User: The target is a DUF3135 domain-containing protein from Alteromonadaceae, possibly one domain of it: MNIQLNHEFTPQALADINAEILQCLTDDDEEARYNTLLSLMTRRDTVIQSHLRNSDPETARSFAEQEVTVNNMLKEMAQTLLKSAKDDVSQFLRSQKAVKKYR
The starting binder is a nanobody: QVQLVESGGGLVQAGDSLRLSCAASGRTSRVFQMGWFRQAPGKERERVASIFLTSGTTDYADSVKGRFTISRDNAKRTLYLQMNTLKPEDTAVYYCAAVTVSLALYWGQGTQVTVSS

In silico complex, binder last:
Amino acid sequence: MNIQLNHEFTPQALADINAEILQCLTDDDEEARYNTLLSLMTRRDTVIQSHLRNSDPETARSFAEQEVTVNNMLKEMAQTLLKSAKDDVSQFLRSQKAVKKYR
Amino acid sequence: QVQLVESGGGLVQAGDSLRLSCAASGRTSRVFQMGWFRQAPGKERERVASIFLTSGTTDYADSVKGRFTISRDNAKRTLYLQMNTLKPEDTAVYYCAAVTVSLALYWGQGTQVTVSS
């Protein structure tokens, strides 16, 4: 299992965004971090595309292969956070409904 | 704060099947990936199989493809490894692992699998 966002081909601009992701994910268990994670993933895509454009073909291929693994992991992490947020909202709404059954 | 407990190991003959189980407890809602590792005497621990818990995407080591299957139950608190066509080289302590969205890694204590000729 890969538990690192950086690899030997990670450029500094991407490593900086990865550090922001790790800080976002290691803070408290607040569910609001899903939107922050999605924003950071969008910024990653911009840097990735620029790096692919500016690299020779062999370097771009090696970088892209490693980034598929990292991106798949980040997508799964985002889905986990979204599912947790939806479950908490559903539980809260059921609790509010029970309290408000009086006139 | 994830706890993992493996079971189902034992002594079997080459060609037999075993199913390992891993019971997960504690704060499991943030776990996004689980997997099985193994360590034979004198060797480094190696990945056997992994699964992403939301998408269900799996990955296997080449040495076990077609013989081993990773899965989980509907409650998603128990991870399984179905091991078919066991070989003596599959002899190892098998470990369950889980990774949370904060990239914290948790291990079980392991279960011994011994495959005799």
Where does it sit?

Expert: On a helical surface. The target's Leu22, Leu25, Met73, Met77 and Leu81 offer a greasy patch, with Asn72, Glu76, Gln79 and Thr80 adding polar groups. The start of the target chain, Met1 to Ile3, lies alongside as a loop. The nanobody covers this with CDR1, CDR2 and CDR3. Numbering is sequential along each chain, not an antibody scheme. Every structure and every binding result discussed here comes from a model; none has been measured.

User: The starting design is the current lead, then. What about R27L/F52L?

Expert: Arg27, in CDR1, has no steady target contact. Phe52, in CDR2, lies against the target's Asn72 and Glu76. The pair is predicted to weaken binding greatly, so the lead is unchanged. The model finds no placement it trusts, so new contacts can't be read. Leucine is greasy but lacks phenylalanine's flat ring, which may matter here, though the two replacements aren't separated.

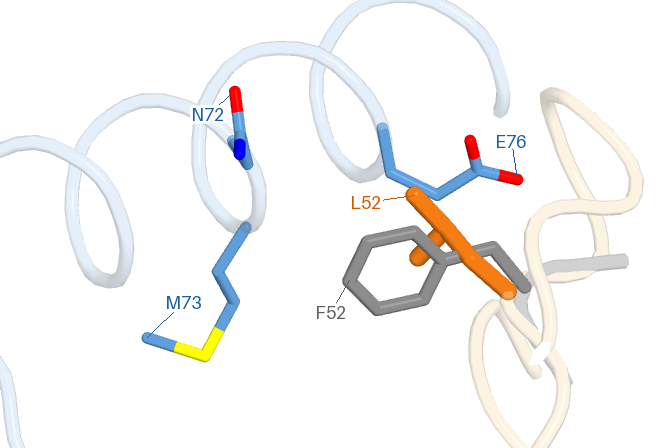
F52L laid onto the earlier design's pose, near target Asn72, Met73 and Glu76, with the old side chain gray, the new one orange and the target's residues blue. Dashes in these pictures mark polar contacts in a single prediction; the discussion ignores those that don't recur across predictions.

User: And R27P/F32S/Q33V, all in CDR1?

Expert: Arg27 is still without a steady partner. Phe32 covers the target's Met73, Glu76, Met77 and Thr80, while Gln33 rests on Met1. Computed binding goes down by a wide margin, and the lead stands. The binder's position becomes uncertain. Serine is small and polar, so it probably can't fill the greasy space Phe32 occupies, but the round doesn't isolate it.

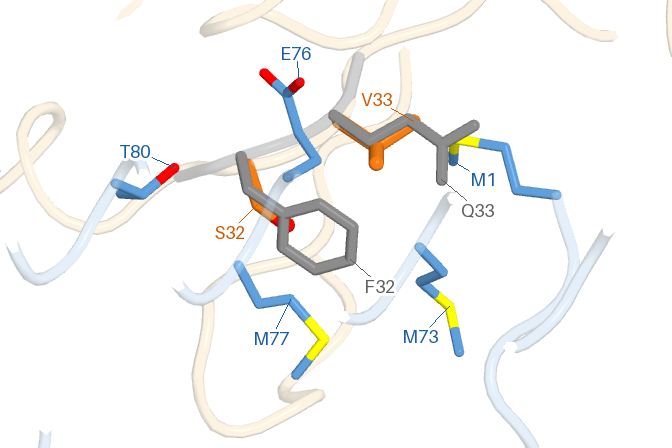
F32S and Q33V laid onto the earlier design's pose, near target Met1, Met73, Glu76, Met77 and Thr80.

User: Next is CDR2, with F52T/T54H/S55K.

Expert: Phe52 lies on the target's Asn72 and Glu76. Thr54 and Ser55 each hydrogen-bond to Glu76 through both backbone and side chain, and Thr54 also rests on Gln79. This triple underperforms the lead badly in silico and is not carried forward. No reliable pose remains to inspect. Lysine's charge is opposite to that of Glu76, yet it doesn't rescue the set; losing the ring and the small hydroxyl side chains together is a plausible cause.

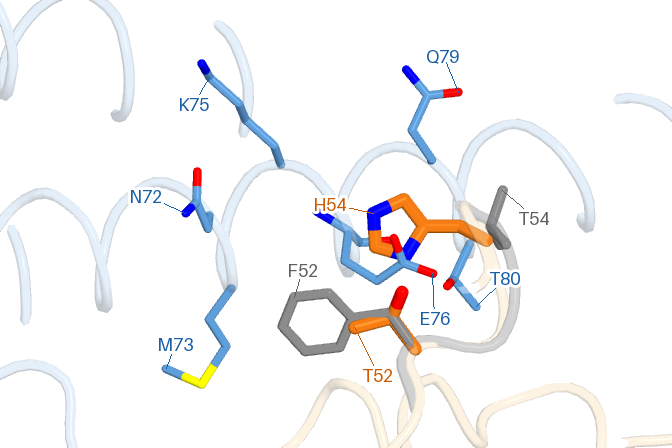
F52T and T54H laid onto the earlier design's pose, near target Asn72, Met73, Lys75, Glu76, Gln79 and Thr80.

User: What if the positive charges go elsewhere, as in S29H/F52K/T54K?

Expert: Ser29, in CDR1, only grazes the target's Thr80 and Ser84. Phe52 and Thr54 have the Asn72, Glu76 and Gln79 contacts just described. Predicted affinity falls steeply, leaving the lead in place. The model can't settle the complex. A long, charged lysine is a poor stand-in for an aromatic ring, which may contribute, but three changes share the result.

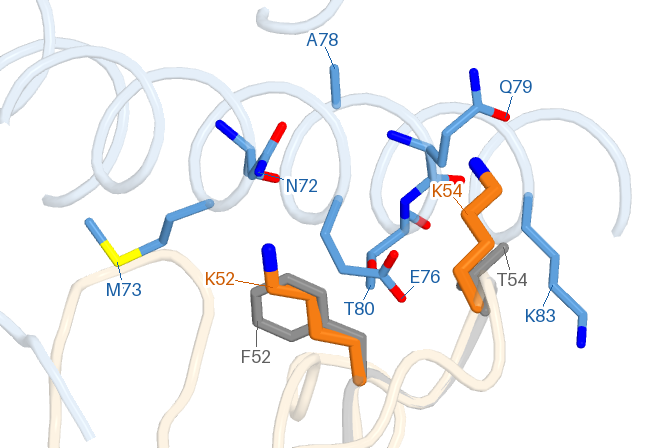
F52K and T54K laid onto the earlier design's pose, near target Asn72, Met73, Glu76, Ala78, Gln79, Thr80 and Lys83.

User: F32I/S55N looks milder. How does it do?

Expert: Phe32 spans the target's Met73, Glu76, Met77 and Thr80, and Ser55 holds Glu76 with its two hydrogen bonds. The pair is expected to reduce affinity strongly, so the lead holds. Its pose is too uncertain to give contacts. Isoleucine stays greasy but is smaller and has no ring, so it may cover the methionines less well; S55N could be equally to blame.

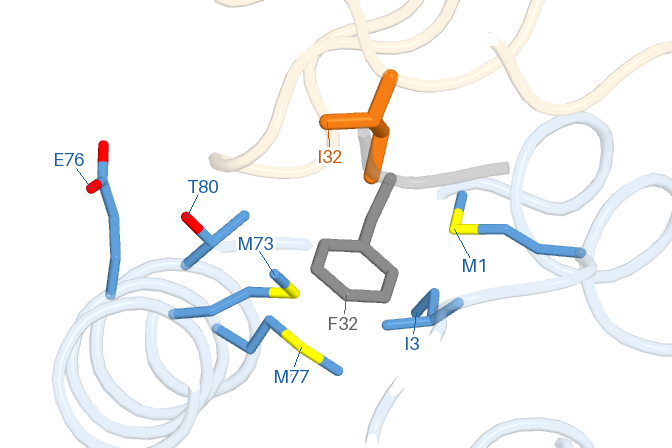
F32I near target Met1, Ile3, Met73, Glu76, Met77 and Thr80.

User: Then S29N/F32G/F52I?

Expert: Ser29 brushes Thr80 and Ser84 on the target, Phe32 covers the methionine patch, and Phe52 sits on Asn72 and Glu76. In silico the triple falls far short of the lead, which remains. Again the interface isn't confidently modelled. Two aromatic rings disappear at once, and glycine offers no side chain to replace one of them, a likely but unseparated cause.

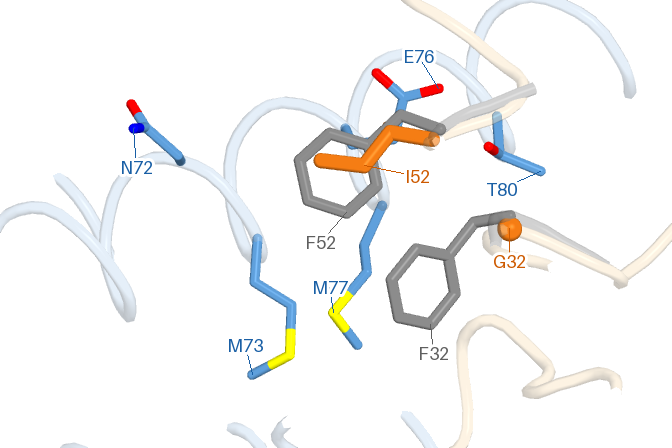
F32G and F52I laid onto the earlier design's pose, near target Asn72, Met73, Glu76, Met77 and Thr80.

User: How about F52Y/A104R?

Expert: Phe52 lies on the target's Asn72 and Glu76; Ala104, in CDR3, has no steady contact. This pair is predicted to strengthen binding, and it becomes the current lead. Tyr52 keeps both of the old contacts, and Arg104 still finds no steady partner. Tyrosine retains the ring and adds a polar hydroxyl, which may suit these polar neighbors, but the contacts don't show which replacement helps.

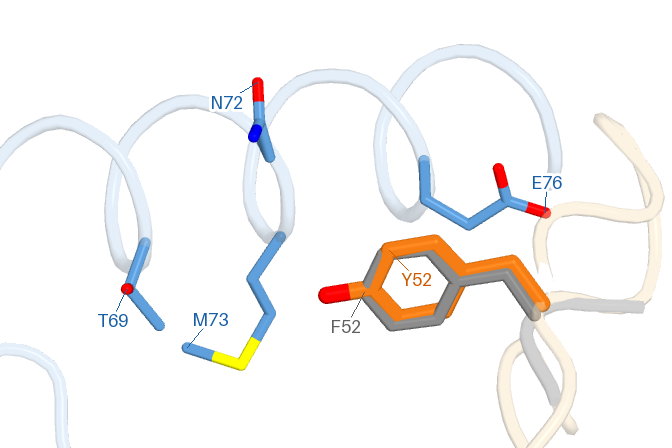
F52Y near target Thr69, Asn72, Met73 and Glu76.

User: On that new lead, what does R30L/V99A do?

Expert: Arg30, in CDR1, uses its side chain to hydrogen-bond to the backbone of the target's Leu25. Val99, in CDR3, rests on Met1 and Ile3. Computed binding drops far below the lead, so neither change is kept. The pose is lost. Leucine can't make arginine's hydrogen bond and alanine is smaller than valine, so lost contact is a reasonable guess.

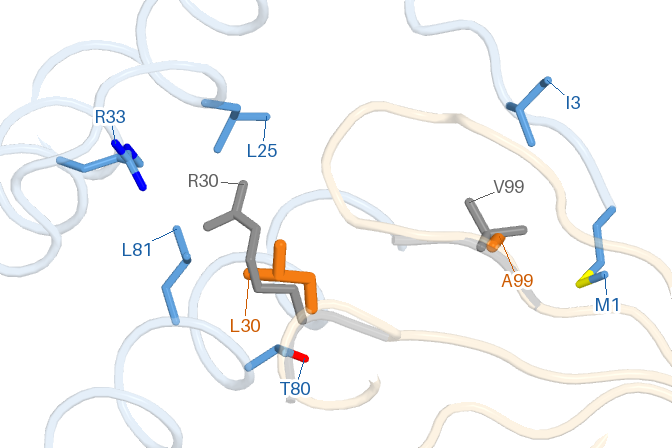
R30L and V99A laid onto the earlier design's pose, near target Met1, Ile3, Leu25, Arg33, Thr80 and Leu81.

User: And L53G/L103P?

Expert: Leu53, in CDR2, just brushes the target's Glu76. Leu103, in CDR3, is buried against Ile3, Leu5, Leu22 and Met77. The pair is predicted to weaken binding severely, and the lead is retained. No dependable contacts can be given. Proline is smaller than leucine and stiffens the chain, so it may disturb the greasy CDR3 contact, though L53G isn't ruled out.

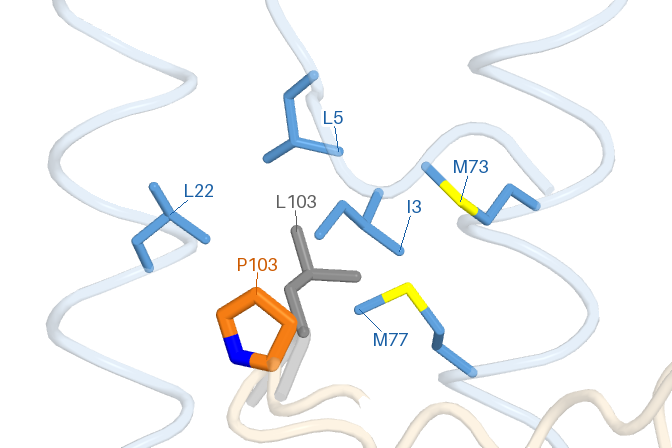
L103P laid onto the earlier design's pose, near target Ile3, Leu5, Leu22, Met73 and Met77.

User: S102R/L105F adds bulk to CDR3. What follows?

Expert: Ser102 skims the target's Leu25, and Leu105 skims Met1 and Ile3. The pair underperforms the lead in silico, clearly but less drastically than a lost pose, and is dropped. Arg102 gains a side-chain hydrogen bond to the backbone of Thr26 and a salt bridge with Asp28, but lies near the like-charged Arg33. Phe105 now sits firmly on Met1 and Ile3, and Thr54's side chain gains a hydrogen bond to Glu76. Leu103 trades Leu5 and Leu22 for Leu25. With so many apparent gains, the contacts don't really explain the fall; repulsion from Arg33 is one possibility.

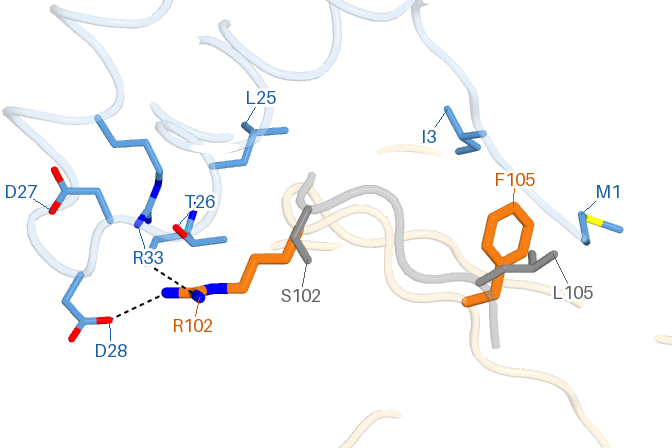
S102R and L105F near target Met1, Ile3, Leu25, Thr26, Asp27, Asp28 and Arg33.

User: What about Y52P/L105A?

Expert: Tyr52 lies on the target's Asn72 and Glu76, while Leu105 makes light contact with Met1 and Ile3. Predicted affinity falls heavily, and the lead survives. The model gives no trustworthy arrangement. Proline removes the aromatic ring from position 52, the likelier source of harm given Leu105's light touch, but this is only an inference.

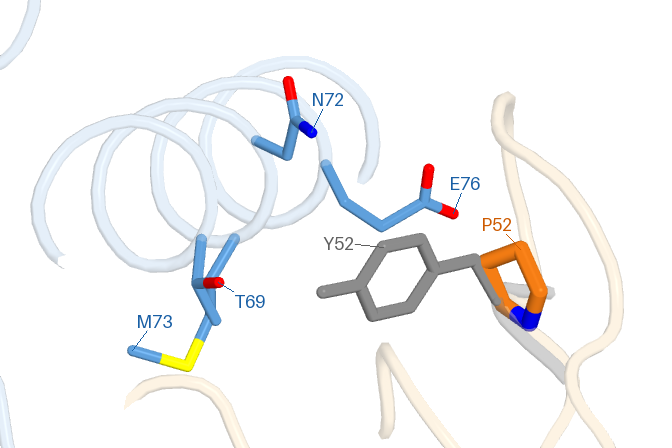
Y52P laid onto the earlier design's pose, near target Thr69, Asn72, Met73 and Glu76.

User: Does V99G/L103Y fit CDR3?

Expert: Val99 rests on the target's Met1 and Ile3; Leu103 covers Ile3, Leu5, Leu22 and Met77. The pair is expected to reduce affinity, so the lead continues. Gly99 only skims Met1. Tyr103 gains a side-chain hydrogen bond to the backbone of Ile3 and still covers Ile3 and Leu22, but loses Leu5 and Met77. Elsewhere, Thr54's side chain bonds to Glu76 and Leu105 settles on Met1. The new polar contacts seem not to repay the lost greasy ones.

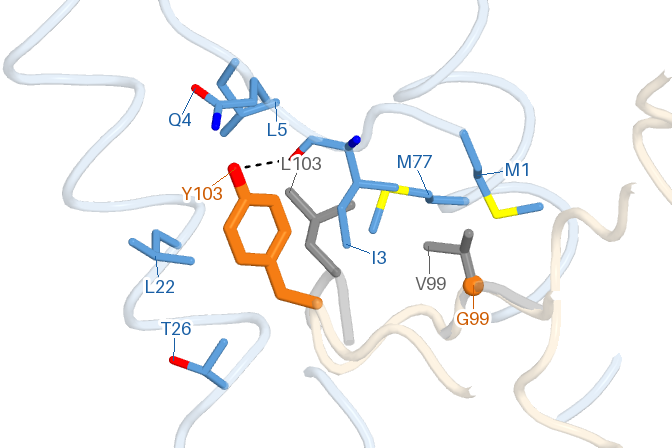
V99G and L103Y near target Met1, Ile3, Gln4, Leu5, Leu22, Thr26 and Met77.

User: And S29A/S55I?

Expert: Ser29 grazes the target's Thr80 and Ser84. Ser55 has its backbone and side-chain hydrogen bonds to Glu76. Computed binding goes down sharply, and the lead is kept. The complex is no longer placed with confidence. Isoleucine has no hydroxyl to offer the charged Glu76, which probably hurts, with S29A an unseparated partner.

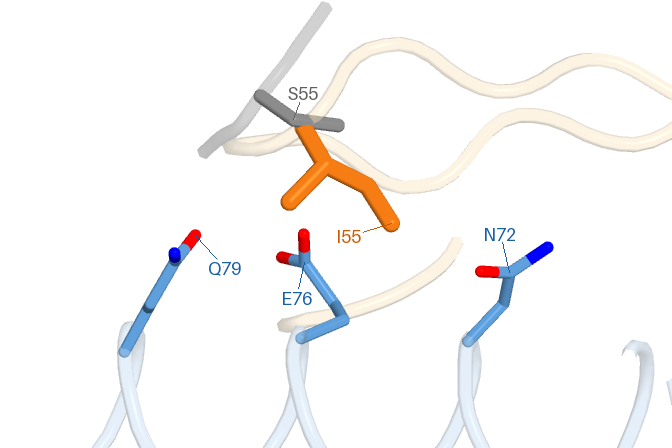
S55I near target Asn72, Glu76 and Gln79.

User: R30K/Q33D keeps a positive charge at 30. Is that enough?

Expert: Arg30's side chain bonds to the backbone of the target's Leu25, and Gln33 rests on Met1. The pair falls far behind the lead in silico and isn't adopted. Its contacts can't be resolved. Since lysine preserves the charge, charge at 30 alone doesn't explain the drop, and the role of Q33D stays open.

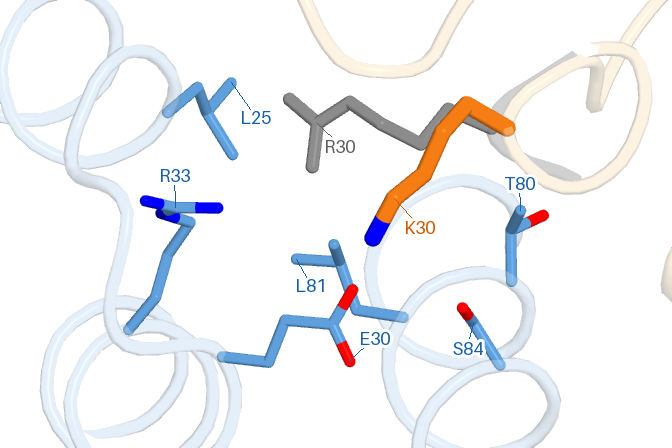
R30K laid onto the earlier design's pose, near target Leu25, Glu30, Arg33, Thr80, Leu81 and Ser84.

User: R30N/S55G, then?

Expert: Arg30 has that same bond to Leu25's backbone, and Ser55 holds the target's Glu76. Binding is predicted to weaken markedly, so the lead isn't displaced. The pose is unreliable here too. Glycine removes the side chain that bonds to Glu76, a credible cause, but R30N may share it.

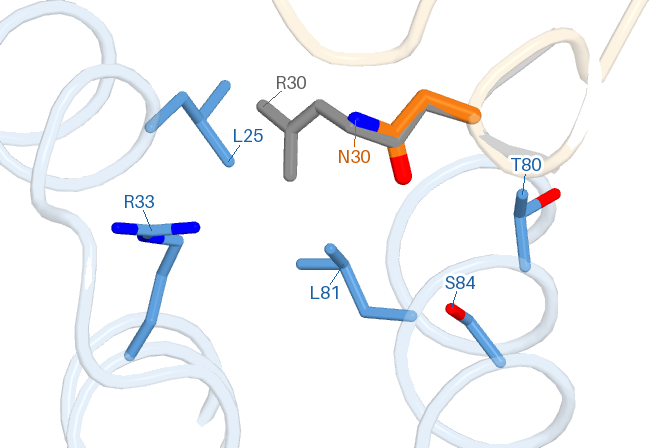
R30N laid onto the earlier design's pose, near target Leu25, Arg33, Thr80, Leu81 and Ser84.

User: Consider G35Q/L53F/L105K.

Expert: Gly35, in CDR1, touches the target's Met1 lightly, Leu53 brushes Glu76, and Leu105 skims Met1 and Ile3. Predicted affinity falls by a clear margin, and the lead remains. Gln35 has no steady contact, Phe53 still only brushes Glu76, and Lys105 reaches just Met1. Gln33 and Val99 also let go of Met1. Weaker contact around the start of the target chain may explain the result.

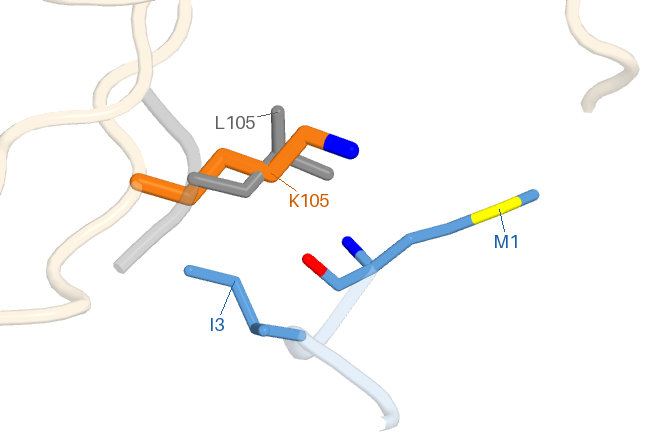
L105K near target Met1 and Ile3.

User: What does F32D/V99F/L103I do?

Expert: Phe32 covers the target's Met73, Glu76, Met77 and Thr80; Val99 rests on Met1 and Ile3; Leu103 fills in against Ile3, Leu5, Leu22 and Met77. The triple is predicted to bind less well than the lead and is set aside. The binder adopts a different pose. Asp32 has no steady contact, while Phe99 covers Met1, Ile3 and Leu25. Ile103 reaches Met1, Leu25, Met77, Thr80 and Leu81, and its backbone bonds to Arg33. A charged aspartate suits the greasy methionine patch poorly, which may be why the binder shifts.

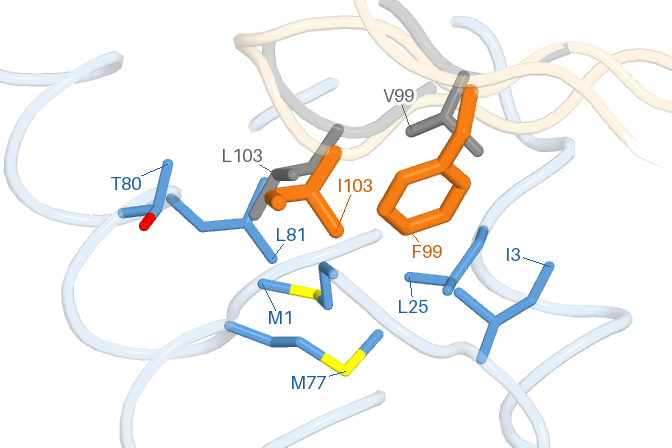
V99F and L103I, with the old binder laid onto the new pose, near target Met1, Ile3, Leu25, Met77, Thr80 and Leu81.

User: And R30L/V99A/L105E on the current lead?

Expert: Arg30 bonds to the backbone of the target's Leu25, Val99 rests on Met1 and Ile3, and Leu105 only skims those two. This triple outperforms the lead in silico and replaces it. Leu30 lightly touches Arg33, Thr80, Leu81 and Ser84, while Ala99 and Glu105 both rest on Met1. Ala97 joins them there, Phe32 adds Ile3, and Thr54's side chain bonds to Glu76; Leu103 gives up Leu5 and Met77. R30L/V99A without L105E does far worse on the same background, so L105E makes the difference in this setting. Its negative charge may suit the positively charged start of the target chain.

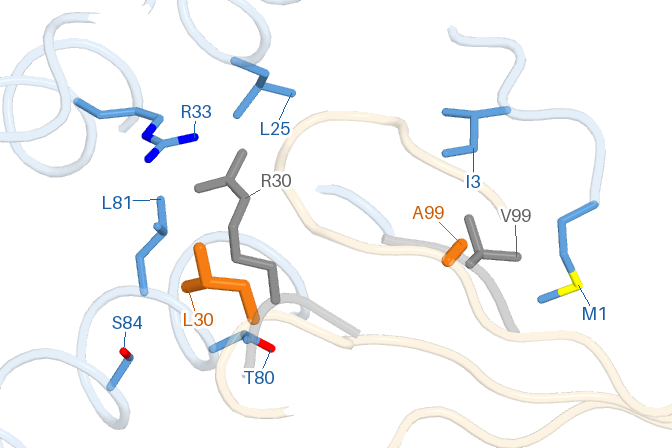
R30L and V99A near target Met1, Ile3, Leu25, Arg33, Thr80, Leu81 and Ser84.

User: Which design finishes on top?

Expert: That last one, carrying R30L/F52Y/V99A/A104R/L105E relative to the start. It is predicted to bind far better than the starting design, and its modelled interface is confident. The sequence is: QVQLVESGGGLVQAGDSLRLSCAASGRTSLVFQMGWFRQAPGKERERVASIYLTSGTTDYADSVKGRFTISRDNAKRTLYLQMNTLKPEDTAVYYCAAATVSLREYWGQGTQVTVSS

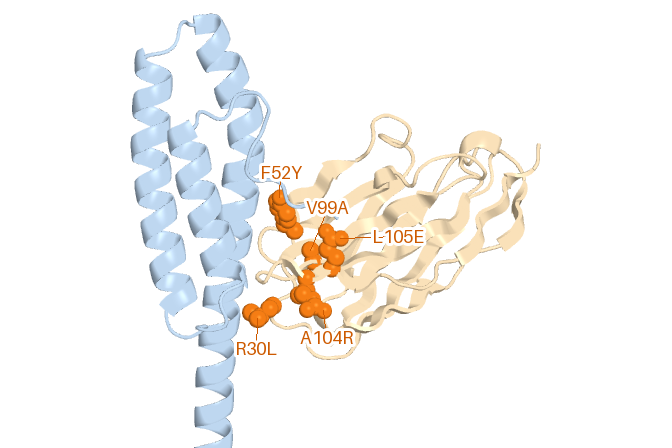
The whole final complex, with the target pale blue, the binder pale orange and the side chains that differ from the start as orange spheres.

User: So what does this target want from a binder?

Expert: The predictions favor an aromatic side chain at 52, lying on the target's Asn72 and Glu76. Tyrosine appears in the best design, though it arrived with A104R; leucine, isoleucine, threonine, lysine and proline all came in losing sets. Phe32 looks valuable over Met73, Met77 and Thr80, where small, charged or ringless replacements all accompanied losses.

Near Glu76, they favor keeping the small hydroxyl side chains of Thr54 and Ser55. Lysine failed to help at either position, always alongside other changes. In CDR3, leucine at 103 is the safest greasy choice, since proline, tyrosine and isoleucine each came with a decline. Val101 covers Met77, Thr80 and Leu81 but was never varied.

Around Met1, glutamate at 105 has the clearest support, while phenylalanine, alanine and lysine there all belonged to weaker designs. Alanine at 99 and leucine at 30 are acceptable alongside it, but not, by these predictions, without it. The main things to avoid are losing the rings at 32 and 52, disturbing the hydroxyls facing Glu76, and judging a contact by its appearance alone: S102R gained a salt bridge in a design that was still predicted to be weaker.